# Mutating a minibinder against Bbp31

A phenylalanine on a helix of the target, Bbp31, was the most distinctive residue of this site, with side chains from two helices of a 66-residue minibinder gathered around its ring. None of these binders was made or tested, so all structures and binding effects described here are predictions.

Target sequence: MEKAMPATTPTIPAAYTQRPDELVCALIRAGWSQEQIADATDVSQPTICRIYSGRHKDPRYSVVEKLRHLVLNLDDFQQVTR

Starting binder: PSDAELLERAKEEAKRKLRENGERMSQKTINEIIYLAIISEAAYQKGDRERMLRLIRELIAFIEAQ

Folding the sequences together gives this model.
């Protein structure tokens, strides 16, 4: 696990190191439904469900990249609400 | 203006509203603004221009109602 940099330097976003299930979990905690995640990523809702439950241990890279991009995009918007 | 410019303007408007009024908004409202902005971009990336434009209009209308 990478050690976080001090607050005065850029922090590597957690999404770059999160597992697929952790990416889905972050979106759920932010208030997204699995259906919304599926719609935003153009990934089937059953696939999102299998990733979230841990039953899909090694999803296709394209799916993981869509989830990562979604989390990073969400983080970018959330930074402006502070 | 191009579709990319329309999308970027809508995203910037969403960010401006969140910055200016976010302290007065419920978390549910904040989440809805962010969701609409993100799915508008997703529609753009798929080449679904009609959906993108509809979602941008929905986003702007939602922002204006806040």
């Amino acid at each position: 696990m990478e050690k976080a940099m001090p607050a005065t330097t850029p922090t590597i976003p957690a999404a770059y190191t999160q597992r697929p299930d952790e990416l889905v979990c972050a979106l759920i905690r932010a208030g997204w439904s699995q259906e919304q995640i599926a719609d935003a990523t153009d990934v089937s809702q059953p696939t999102i469900c299998r990733i979230y439950s841990g039953r899909h241990k090694d999803p296709r890279y394209s799916v993981v990249e869509k989830l990562r991009h979604l989390v990073l995009n969400l983080d970018d918007f959330q930074q402006v609400t502070r | 203006p191009s579709d990319a410019e329309l999308l970027e303007r809508a995203k910037e408007e969403a960010k401006r509203k969140l910055r200016e009024n976010g302290e007065r908004m419920s978390q549910k409202t904040i989440n809805e603004i962010i969701y609409l902005a993100i799915i508008s971009e997703a529609a753009y990336q798929k080449g679904d221009r009609e959906r993108m434009l509809r979602l941008i209009r929905e986003l702007i209308a939602f922002i204006e109602a806040q």

That phenylalanine, Phe77, touched Lys11 and Lys15 on the binder's first helix and Ile34, Ala37 and Ile38 on its second. Binder Leu18 rested against target Val80 and Thr81, while binder Tyr35 and Ile38 met target Trp32. Salt bridges joined binder Lys15, Lys46 and Arg51 to target Asp76, Asp42 and Asp39, respectively.

Each variant was built from, and compared with, the best design so far, called the parent.

## K15L

The modelled interface deteriorated with K15L, in the first helix. Leucine kept the lysine's contacts with target Phe77 and Val80 but could not form its salt bridge to Asp76, and binder Lys11 came away from Phe77. Lysine probably suited this spot because it offered both a hydrocarbon stem and a charged tip.

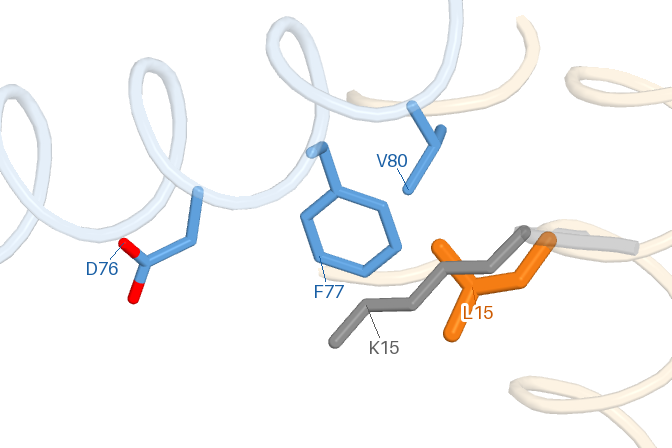
K15L with target Asp76, Phe77 and Val80, showing the old side chain in gray, the new one in orange and target residues in blue. Dashes in these pictures mark polar contacts in a single prediction; the discussion ignores those that don't recur across predictions.

## K15A

With alanine at the same position, the modelled interface deteriorated sharply. No reliable bound arrangement emerged, so the new contacts could not be read. A methyl group would presumably give up both the salt bridge to target Asp76 and most of the packing that leucine had preserved.

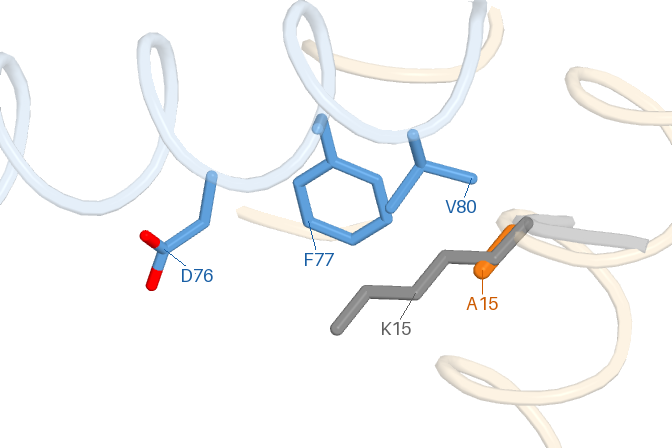
K15A beside target Asp76, Phe77 and Val80.

## K11R

K11R, one helical turn earlier, improved the modelled interface. Lysine had only leaned on target Phe77; arginine kept that contact and added a hydrogen bond to Asn73 and a salt bridge to Asp76. Its broad guanidinium group can serve several polar partners, which may have outweighed the loss of contact between binder Leu18 and target Val80. This variant became the parent.

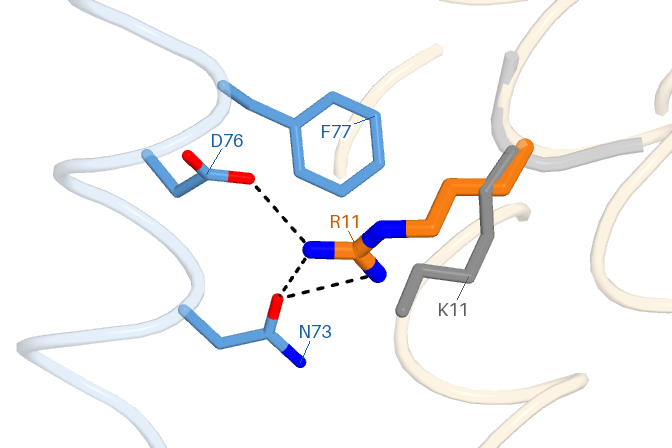
K11R with target Asn73, Asp76 and Phe77.

## A37L

In the second helix, A37L made the modelled interface deteriorate. Leucine touched target Phe77 as alanine had, but neighbouring binder Ile38 lost target Leu74 and Phe77, and binder Arg11 lost its salt bridge. The extra bulk seemed to crowd a place that alanine already filled adequately.

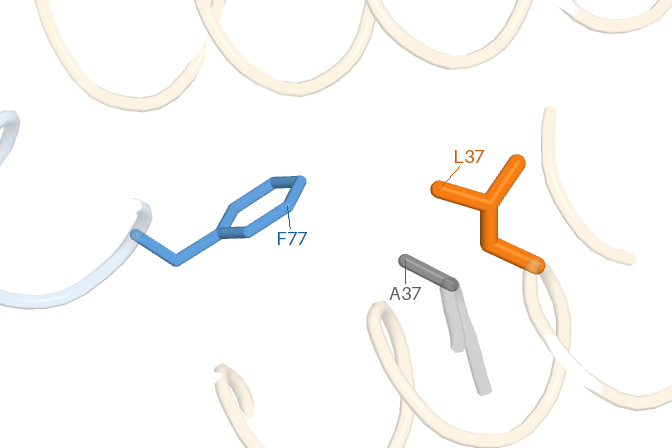
A37L next to target Phe77.

## R11I

A large deterioration of the modelled interface followed R11I. Arginine's polar bonds to target Asn73 and Asp76 disappeared, and isoleucine only grazed Phe77. Since both lysine and arginine had reached the ring, the position appeared to need a long, flexible side chain more than a hydrophobic one.

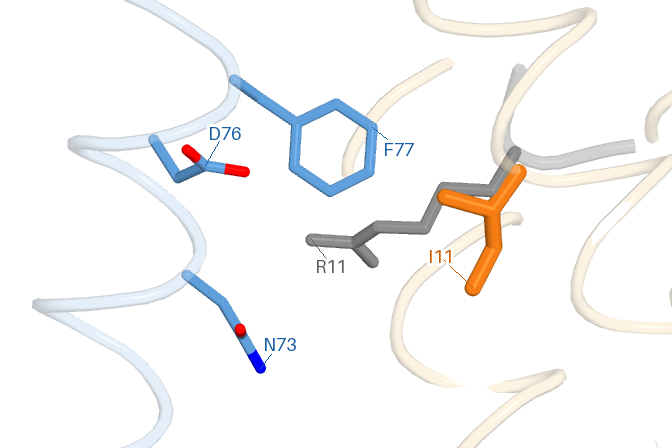
R11I with target Asn73, Asp76 and Phe77.

## S40A

S40A left the modelled interface essentially unchanged. Neither serine nor alanine at this second-helix position made lasting contact with the target, so the hydroxyl apparently contributed little there. The parent kept its serine.

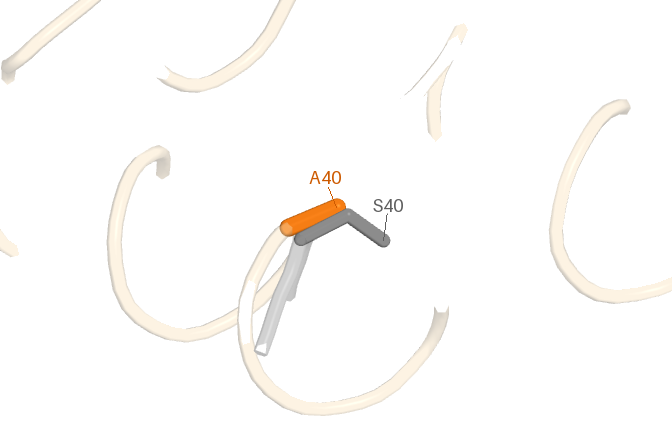
S40A on the binder, with no target residue near enough to draw.

## L18G

The modelled interface deteriorated severely with L18G. In the parent, this first-helix leucine lay against target Thr81, whereas the variant could not be placed on the target with confidence. Glycine removes the side chain and also tends to destabilize helices, and either effect could have been responsible.

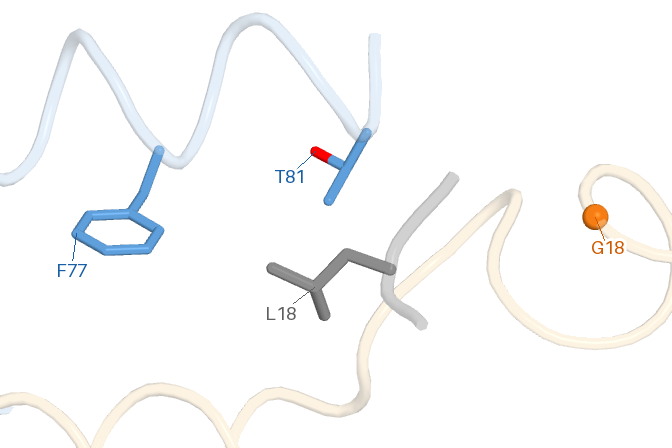
L18G laid onto the parent's pose, with target Phe77 and Thr81.

## Y35W

Y35W made no appreciable difference to the modelled interface. From the second helix, tryptophan covered target Trp32 and Gln36 as tyrosine had, but lacked the hydrogen bond to Asp39. Elsewhere, binder Glu41 gained one to target His69. The tyrosine's bond was therefore probably either dispensable or compensated, and the mutation was not kept.

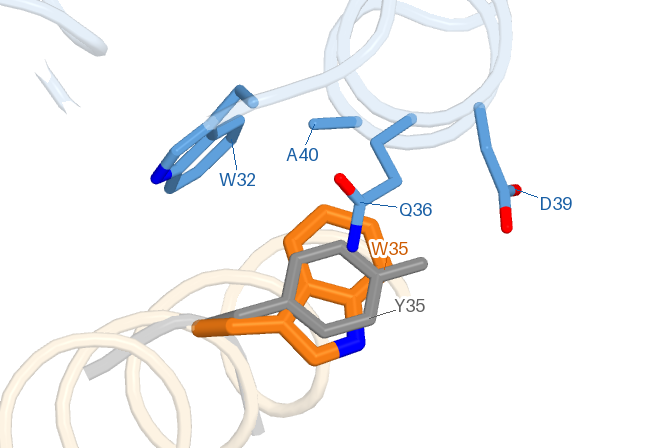
Y35W among target Trp32, Gln36, Asp39 and Ala40.

## G22S

With G22S, in the loop after the first helix, the modelled interface improved. Glycine had made no stable target contact, while serine settled against Thr81. Target Val80 also regained binder Leu18 and lost binder Arg19. A small side chain may have extended the contact surface while restraining the loop. The new parent carried K11R+G22S.

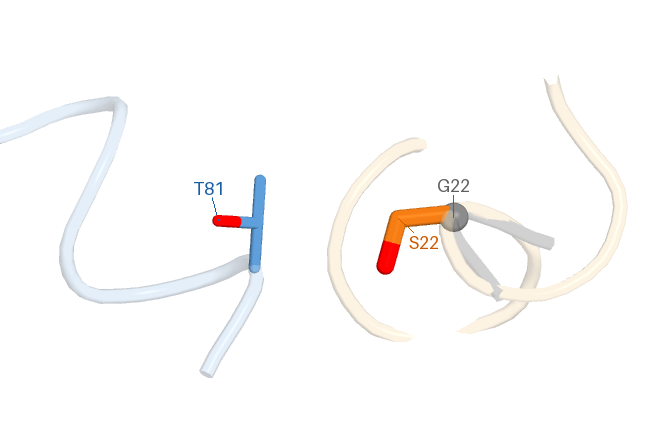
G22S beside target Thr81.

## I30H

I30H, in the second helix, caused the modelled interface to deteriorate. Histidine made fuller contact with target Thr81, which isoleucine had only brushed. However, packing was lost between binder Leu18 and target Val80, and between binder Lys46 and target Asp42. Accommodating the ring may have shifted the binder enough to offset the local gain.

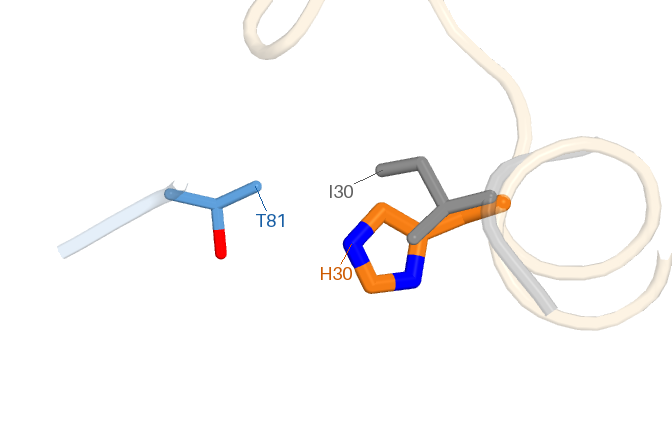
I30H beside target Thr81.

## K15A on the K11R+G22S parent

When K15A was repeated on this parent, the modelled interface again deteriorated sharply. Alanine lost target Asp76 and Val80 and scarcely reached Phe77. Binder Arg11 also lost its bridge to Asp76, and binder Leu18 slipped off Val80. This suggested that Lys15 helped seat the first helix, a role the added arginine could not take over.

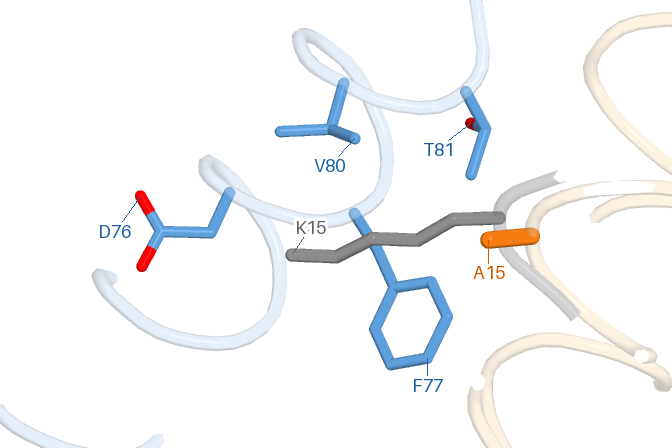
K15A with target Asp76, Phe77, Val80 and Thr81.

## E13M

The modelled interface improved with E13M. Neither residue at this first-helix position held a target contact, and the changes all lay elsewhere. Binder Leu18 traded target Val80 for Phe77, binder Arg19 returned to Val80, and binder Ile39 met target Trp32. Meanwhile, the binder lost Arg11's salt bridge and Tyr35's hydrogen bond to target Asp39.

Methionine favors helices and might have altered how the binder settled, but the contacts gave no direct explanation. The parent became K11R+E13M+G22S.

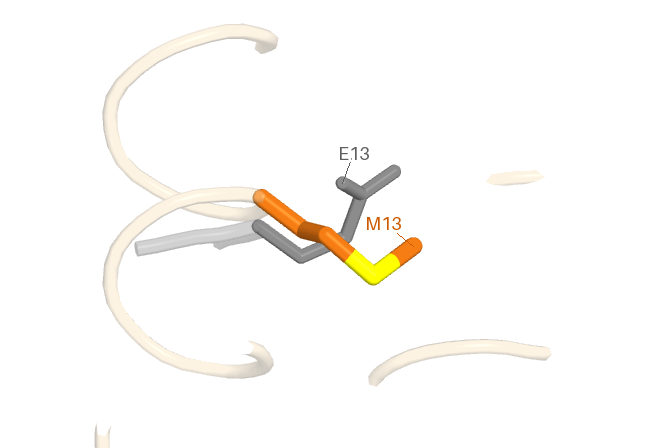
E13M on the binder, with no target residue close enough to show.

## L18F

L18F brought a steep deterioration of the modelled interface. Phenylalanine kept leucine's contacts with target Phe77 and Thr81 and added Val80, and the polar bonds lost with E13M returned. But binder Ile38 left target Leu74 and Phe77 for Leu70, and binder Ile39 lost target Trp32. As with A37L, a larger residue near Phe77 seemed to disrupt the second helix's packing.

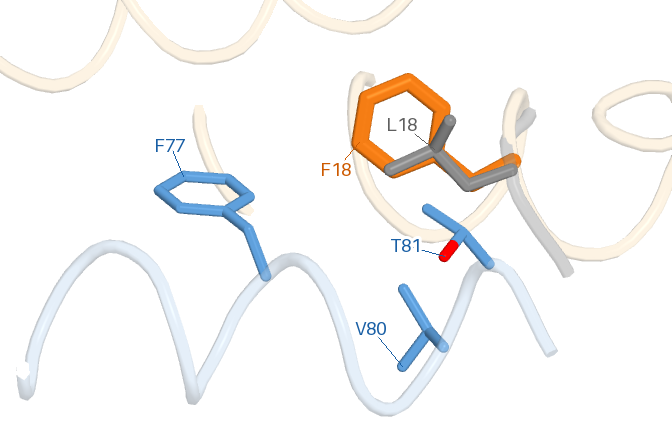
L18F against target Phe77, Val80 and Thr81.

## A42S

After A42S, the modelled interface stayed about level. Both alanine and serine at this second-helix position merely skimmed target Ala40, and the new hydroxyl found no partner on the target. The parent was retained.

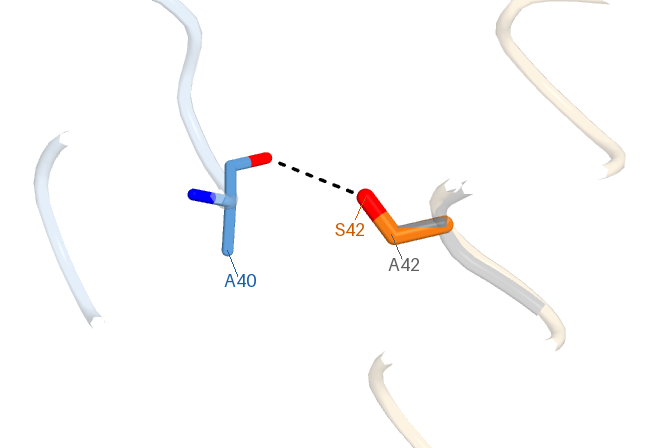
A42S near target Ala40.

## E41Q

E41Q had little net effect on the modelled interface. This second-helix glutamate had hydrogen-bonded to target His69 and Asn73, and glutamine kept only Asn73. Target Val80 exchanged binder Lys15 and Arg19 for Leu18. Neither the negative charge nor the His69 contact appeared essential, though the mutation was not carried forward.

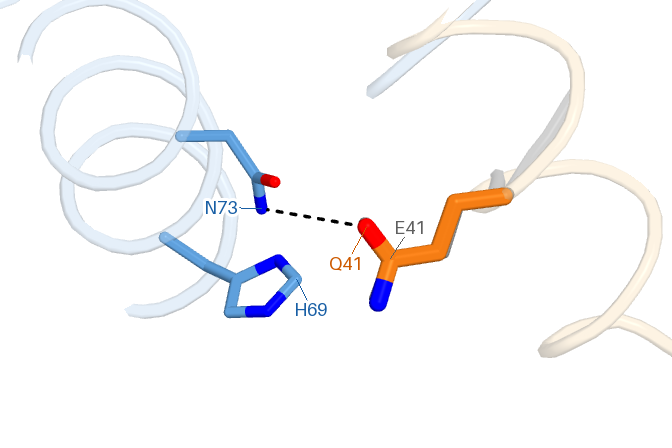
E41Q with target His69 and Asn73.

## R19T

The modelled interface held steady with R19T, late in the first helix. Arginine had lain against target Val80, which the shorter threonine hardly reached. Binder Lys15 also left Val80 while Leu18 moved onto it, perhaps making up the difference. Arginine stayed in the parent.

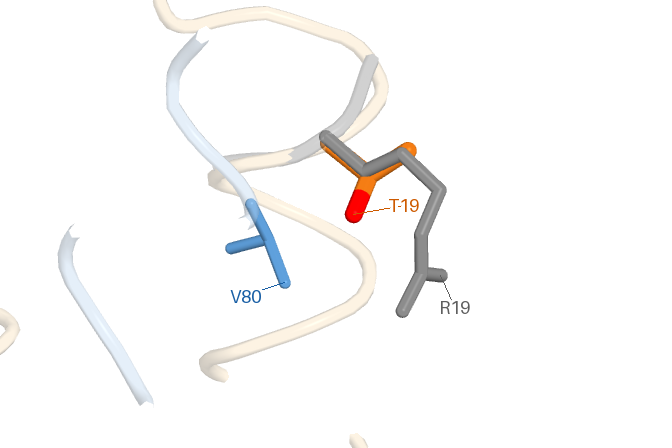
R19T beside target Val80.

## R19F

With R19F, the modelled interface deteriorated. Phenylalanine gave up target Val80 for the terminal Arg82, contacting it and forming a backbone hydrogen bond. Binder Ser22 and Glu23 also engaged Arg82, and binder Arg11 recovered its salt bridge. However, binder Ile39 lost target Trp32, and binder Glu41 lost its bond to target His69. Gains at the target's tail may have come at the second helix's expense.

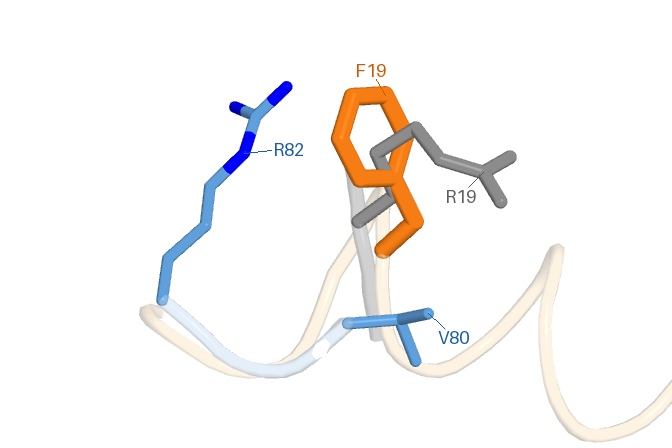
R19F with target Val80 and Arg82.

## Y35I

Y35I produced a modelled interface comparable to the parent's. Tyrosine had touched target Trp32 and Gln36, hydrogen-bonding to the latter; isoleucine touched Gly31 and Trp32. Binder Ala42 closed on target Ala40, and binder Leu18 replaced Arg19 at target Val80. Together with Y35W, this suggested that covering Trp32 mattered more than having a ring or hydroxyl. The parent did not change.

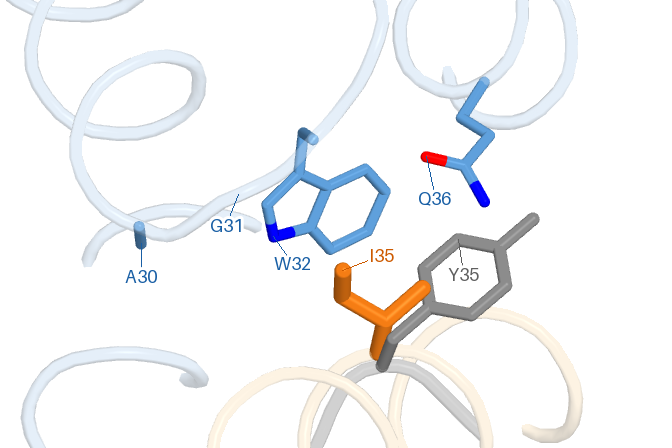
Y35I among target Ala30, Gly31, Trp32 and Gln36.

## R19E

Reversing the charge with R19E made the modelled interface deteriorate. Glutamate kept only a glancing contact with target Val80, and binder Leu18 lost target Phe77. As with R19F, binder Ser22 and Glu23 engaged target Arg82 and the Arg11 salt bridge returned, while binder Ile39 lost target Trp32 and binder Glu41 lost its bond to target His69. Because such different residues shared this pattern and uncharged threonine did not, a shift in seating seemed a likelier cause than loss of positive charge alone.

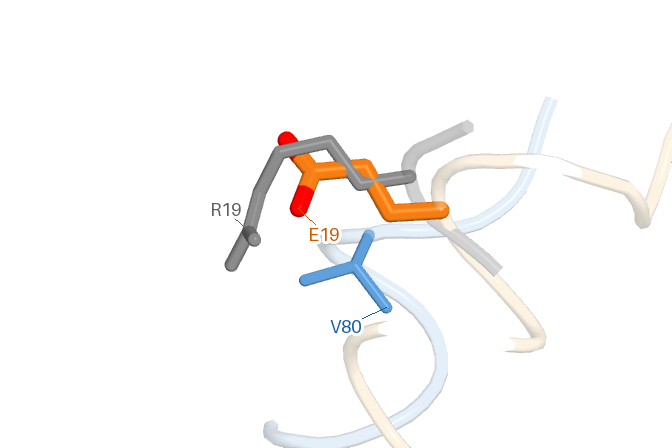
R19E beside target Val80.

## K11R+E13M+G22S

The best design combined K11R+E13M+G22S. Its modelled interface was greatly improved over the start and was predicted with confidence.

Final binder: PSDAELLERAREMAKRKLRENSERMSQKTINEIIYLAIISEAAYQKGDRERMLRLIRELIAFIEAQ

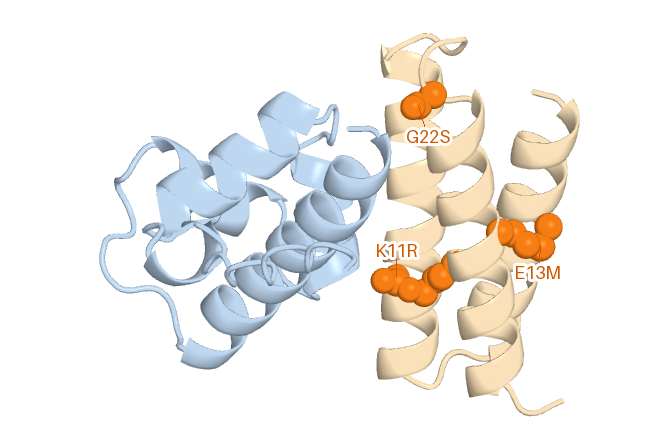
The final complex, with the target in pale blue, the binder in pale orange and side chains that differ from the start as orange spheres.

## What Bbp31 wants from a binder

The predictions favored closely fitted hydrophobic packing around target Phe77 and Trp32. On the binder, Leu18, Ile34, a small Ala37 and Ile38 surrounded Phe77, while Ile38, Ile39 and a sizeable residue at position 35 (tyrosine, tryptophan or isoleucine) covered Trp32.

They also favored long, positively charged side chains on the first helix, with stems against Phe77 and tips on polar partners: binder Arg11 with target Asn73, and binder Lys15 with target Asp76. Serine at binder position 22 suited target Thr81, glutamate or glutamine at 41 served target Asn73, and methionine at 13 helped for unclear reasons. Binder Lys46 and Arg51 paired with target Asp42 and Asp39, and binder Asn31 bonded to the backbone of target Ala30, although these positions were never varied.

The predictions disfavored shorter nonpolar residues at binder positions 11 and 15, glycine at 18, added bulk at 18 or 37, histidine at 30, and phenylalanine or glutamate at 19. New contacts at the edge of the site did not pay off when the central packing loosened with them.